A solitary histidine on a strand of bacterial arsenate reductase marked one edge of the site considered here, which also took in a loop rich in charged residues and helices bearing both aliphatic and charged side chains. The binder was a nanobody. Nothing was measured at the bench: all structures and outcomes were computed predictions.

Target sequence: MKVLKLFGITSCDSCKSAQRWLEEHDIEYQFHDLRQDGLEVQMLERWSDNLGWEKLLNKRSLTWRRIPEMDRENLTKARAIALMLENSTLVKRPVLERGKFTGVGFSADGYARVFKKDGR

Starting nanobody: EVQLLESGGGEVQPGGSLRLSCAASGFTFSDYPMSWYRQAPGKQREWVSTIVTEDITLYAESVKGRFTISRDNAKNTLYLQMSSLRAEDTAVYYCARLDKKINNFRDPANARVWGQGTLVTVKP

Residues were numbered sequentially along each chain, not by an antibody scheme. Each variant was compared with the working design, the best up to that point. Initially this was the starting nanobody, which could not be placed on the target with confidence.

The V52L/L58M variant was predicted to lose affinity. Both CDR2 side chains stayed hydrophobic but grew longer. Neither design had a reliable pose, so contacts could not explain the loss.

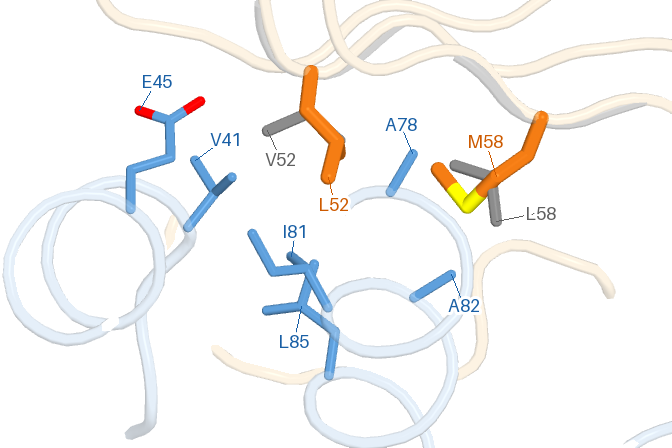
V52L and L58M, with the old binder laid onto the new pose, showing old side chains in gray, new ones in orange and target residues including Val41, Ala82 and Leu85 in blue. In every panel, a dashed line is a polar contact in that particular model; the text counts only contacts that most of the models share.

L58I was likely a wash for predicted binding. A defined pose did emerge, with binder Ile58 against target Ala82, Leu85 and Glu86, but exchanging leucine for its isomer brought no clear advantage and was not retained.

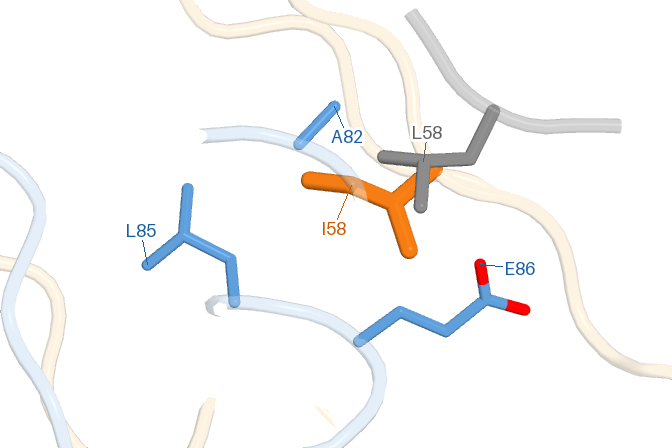
L58I beside target Ala82, Leu85 and Glu86.

The changes V52E and K101D left the modelled hold on the target neither tighter nor looser. They put acidic groups in CDR2 and CDR3, but placement was uncertain before and after, and the starting sequence was kept.

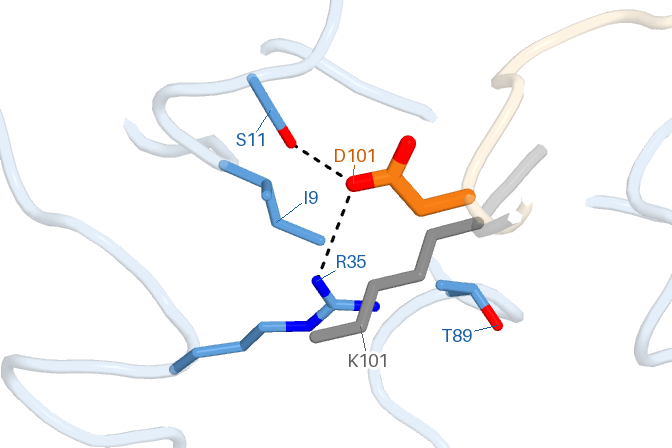
K101D with target Ile9, Ser11, Arg35 and Thr89, the old binder laid onto the new pose.

Predicted affinity for the K100L/N103T variant went down. CDR3 gave up a positive charge and traded an amide for a branched alcohol. With no dependable pose, the cause remained unresolved.

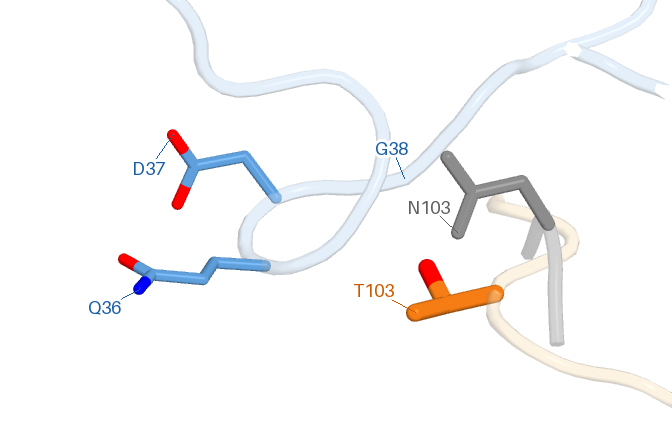
N103T with target Gln36, Asp37 and Gly38, the old binder laid onto the new pose.

With F105I and R106H, the binder was expected to bind more tightly. The previously unplaced nanobody now sat confidently, with both new CDR3 residues against target Glu86 and binder His106 hydrogen-bonded to it. An imidazole can donate a hydrogen bond to a carboxylate, which may have helped, although neither change was tested alone. This variant became the working design.

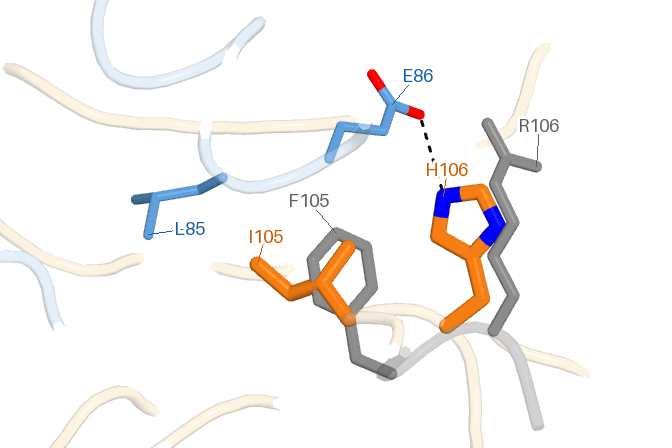
F105I and R106H beside target Leu85 and Glu86.

I105Q with H106N was a probable impairment of modelled binding, and a large one. Two amides replaced the binder residues resting on target Glu86, and the pose became uncertain. Amides can also donate hydrogen bonds, so side-chain shape or packing may have mattered too.

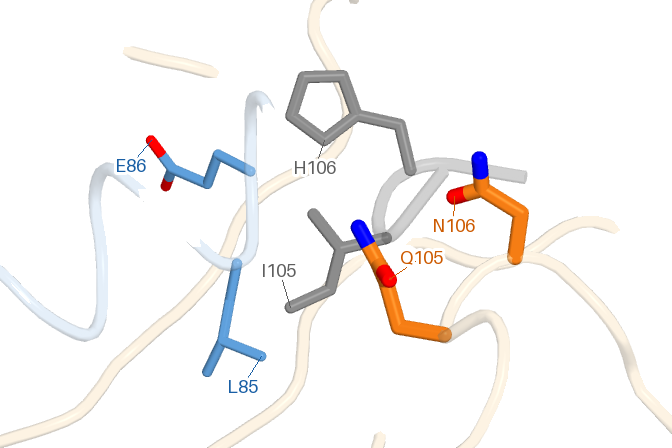
I105Q and H106N beside target Leu85 and Glu86.

The T53I/I102W variant was predicted to lose much of its affinity. Binder Thr53 had grazed target Glu45, and binder Ile102 had made a backbone-to-backbone hydrogen bond with target Leu39. No reliable placement remained. A bulky indole might have disturbed that backbone pairing, though the lost threonine hydroxyl could also have contributed.

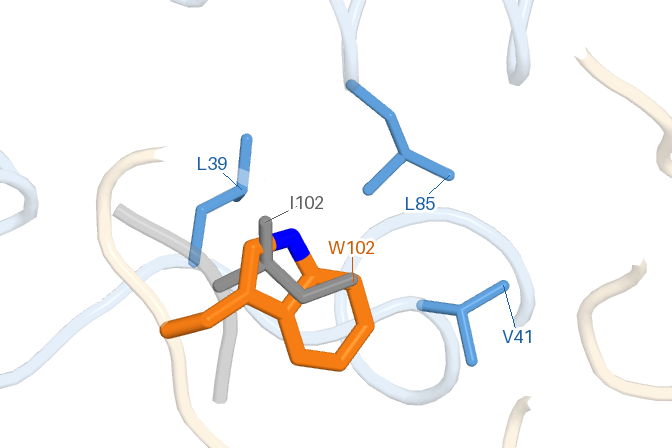
I102W beside target Leu39, Val41 and Leu85.

K101A with H106Y was likely a setback for predicted binding. Alanine removed most of the binder lysine that had lain against target Glu40, while tyrosine replaced the histidine bonded to target Glu86. The variant had no settled pose, and disturbing either glutamate contact could have been responsible.

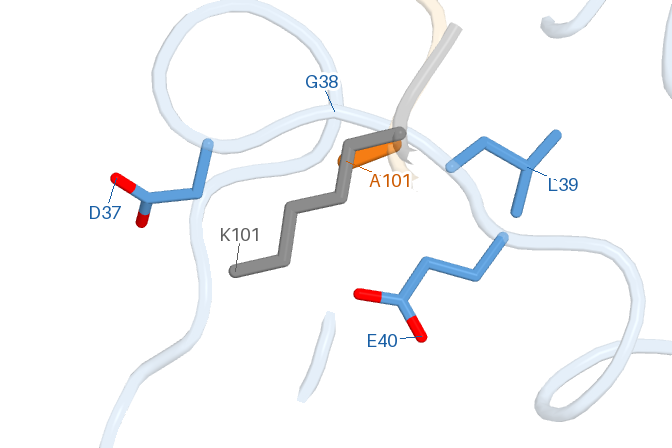
K101A beside target Asp37, Gly38, Leu39 and Glu40.

The changes T53Y and H106Y made the modelled hold far looser. Large phenolic rings replaced the binder's threonine near target Glu45 and its histidine on target Glu86, and confidence in the pose was lost. Crowding was a plausible cause, at either position.

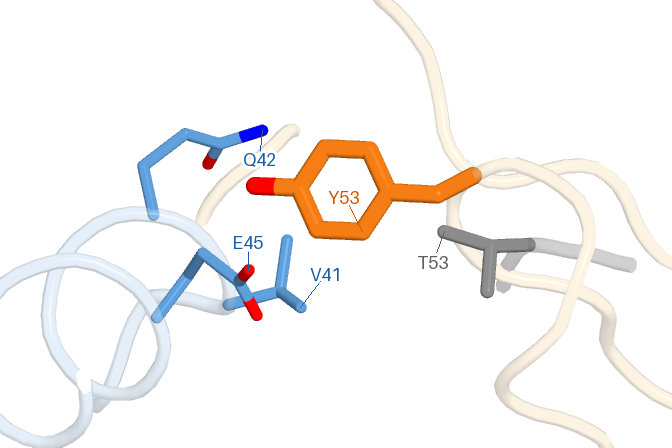
T53Y beside target Val41, Gln42 and Glu45.

Predicted affinity for the L58H/K101V variant went down sharply. Binder Leu58 had covered target Ala82 and Glu86, and binder Lys101 had reached target Glu40; the replacements could not be reliably located. Polar histidine may have suited the alanine's methyl group poorly, and valine may have lacked reach.

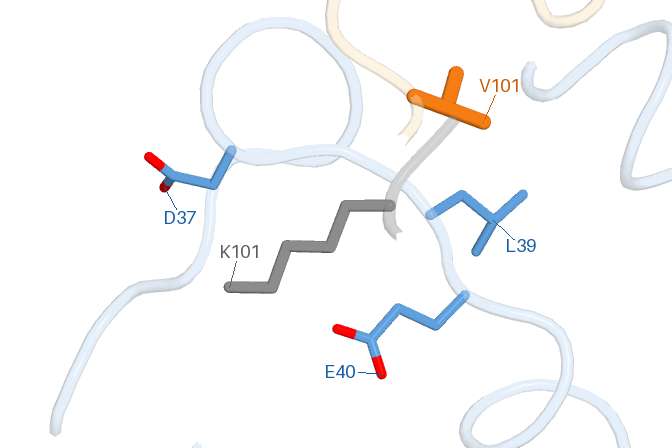
K101V with target Asp37, Leu39 and Glu40, the variant laid onto the earlier design's pose.

With N103Y and I105Y, the binder was expected to bind much less tightly. Binder Asn103 had hydrogen-bonded to the backbone of target Gly38, and binder Ile105 had leaned on target Glu86. The tyrosines left the pose undefined, perhaps because their rings did not fit where compact side chains had.

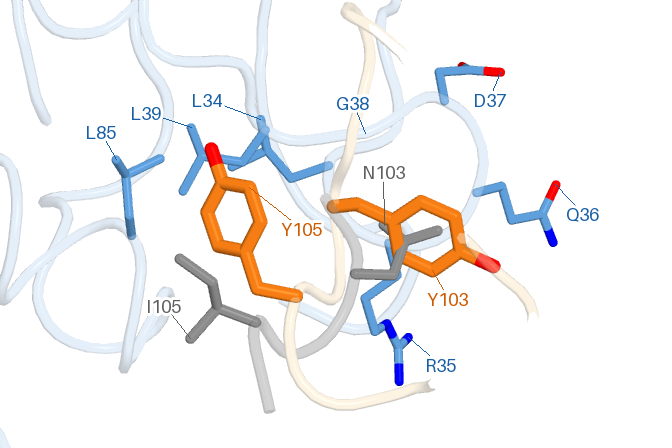
N103Y and I105Y with the target stretch from Leu34 to Leu39 and target Leu85.

V52F was a probable improvement in modelled binding, and a large one. Binder Val52 had touched only target Val41, whereas Phe52 spanned target Val41 and Leu85. Binder Lys101 also gained contacts with target His32, Gly38 and Met43. Made alone, this change could be credited directly: the ring probably bridged two hydrophobic side chains and helped CDR3 settle. It was carried into the working design.

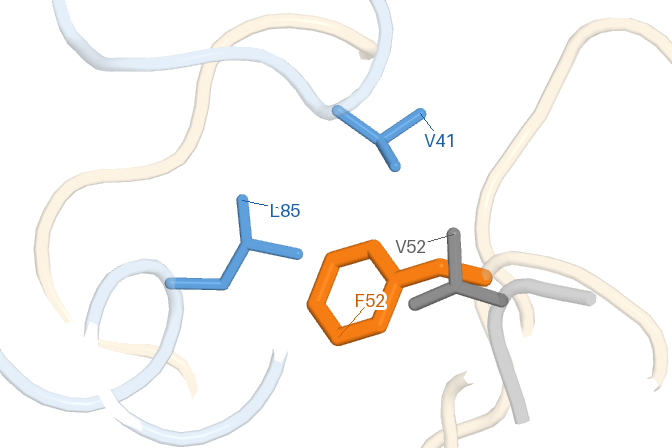
V52F beside target Val41 and Leu85.

The F52W/L58I variant was predicted to keep its affinity. Binder Trp52 still met target Val41 and Leu85, and binder Ile58 kept the contacts with target Ala82 and Glu86. These conservative exchanges appeared tolerated, but the larger ring found no new partner, and neither was adopted.

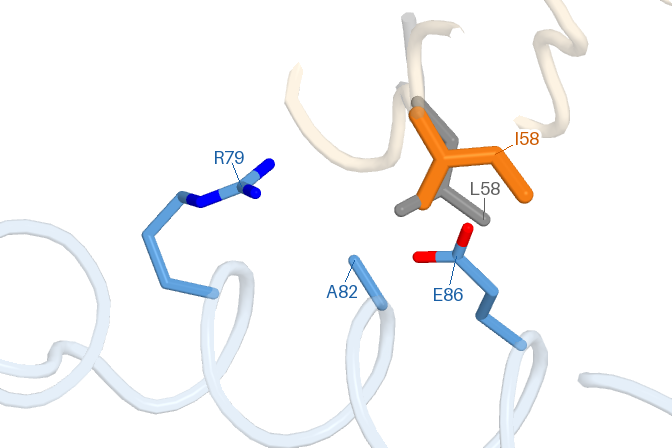
L58I beside target Arg79, Ala82 and Glu86.

F52L with N103Q was likely a severe setback for predicted binding. Leucine removed the ring spanning target Val41 and Leu85. Glutamine lengthened the side chain of binder Asn103, which in the working design now bonded to the backbone of target Arg35. Placement became unreliable, possibly through reduced hydrophobic coverage, a displaced amide or both.

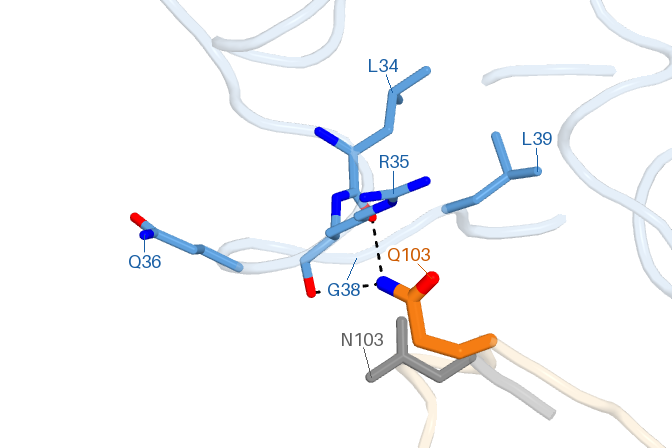
N103Q beside target Leu34, Arg35, Gln36, Gly38 and Leu39.

The changes D55E and K101L made the modelled hold tighter. Binder Glu55, like the aspartate before it, only brushed target Ala78. Binder Leu101 kept the lysine's contacts with target Gly38 and Glu40, lost those with His32 and Met43, and added Leu39. Hydrophobic packing on this loop may have outweighed the lost charge, although the two changes were not separated. Both entered the working design.

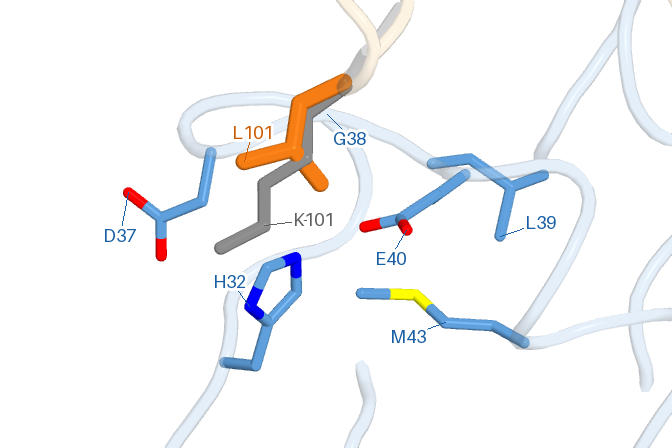
K101L beside target His32, Gly38, Leu39, Glu40 and Met43.

Predicted affinity for the L58W/L101F variant fell steeply. Aromatic rings replaced two binder leucines, one on target Ala82 and Glu86, the other on target Gly38, Leu39 and Glu40. No trustworthy pose remained, suggesting that at least one of these surfaces could not accommodate the bulk.

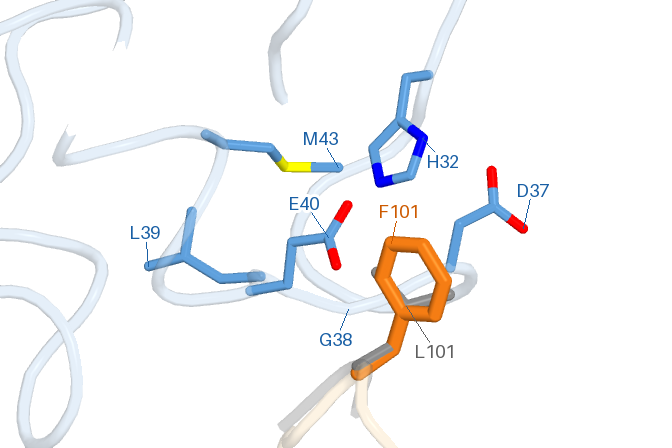
L101F beside target His32, Gly38, Leu39, Glu40 and Met43.

The best design overall carried V52F, D55E, K101L, F105I and R106H. It had a confidently modelled interface and was predicted to bind far better than the starting nanobody.

Final sequence: EVQLLESGGGEVQPGGSLRLSCAASGFTFSDYPMSWYRQAPGKQREWVSTIFTEEITLYAESVKGRFTISRDNAKNTLYLQMSSLRAEDTAVYYCARLDKLINNIHDPANARVWGQGTLVTVKP

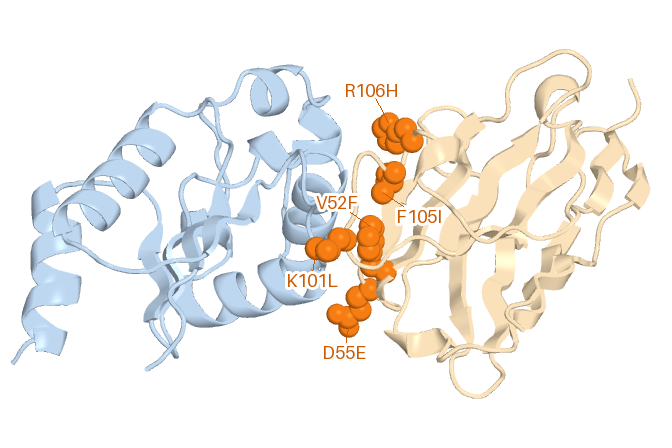
The final complex, with the target pale blue, the binder pale orange and side chains that differ from the start as orange spheres.

On the target's helices, the predictions favored a hydrophobic CDR2. The clearest preference was for an aromatic residue at binder position 52, bridging target Val41 and Leu85, while leucine or isoleucine served at position 58 over target Ala82 and Glu86. Other contacts were never varied: binder Ile56 lay on target Ala78, Ile81 and Ala82, and the backbone of binder Thr57 hydrogen-bonded to target Arg79. In the binder's framework, Lys64 formed a salt bridge with target Asp71, while Glu61 sat close to the same aspartate, a possible repulsion.

In CDR3, the predictions favored leucine at position 101 against the target loop, Ile102 with its backbone paired to target Leu39, Asn103 bonding to the backbone of target Arg35, and His106 bonding to target Glu86. Binder Ile105 arrived with that histidine but was not among the final interface's main contacts. The predictions disfavored variants with large aromatics at binder positions 53, 58, 101, 102 or 103, and those that gave up His106 or the ring at position 52. Because all of these losses came from paired changes, they argued against the combinations more firmly than against any single residue.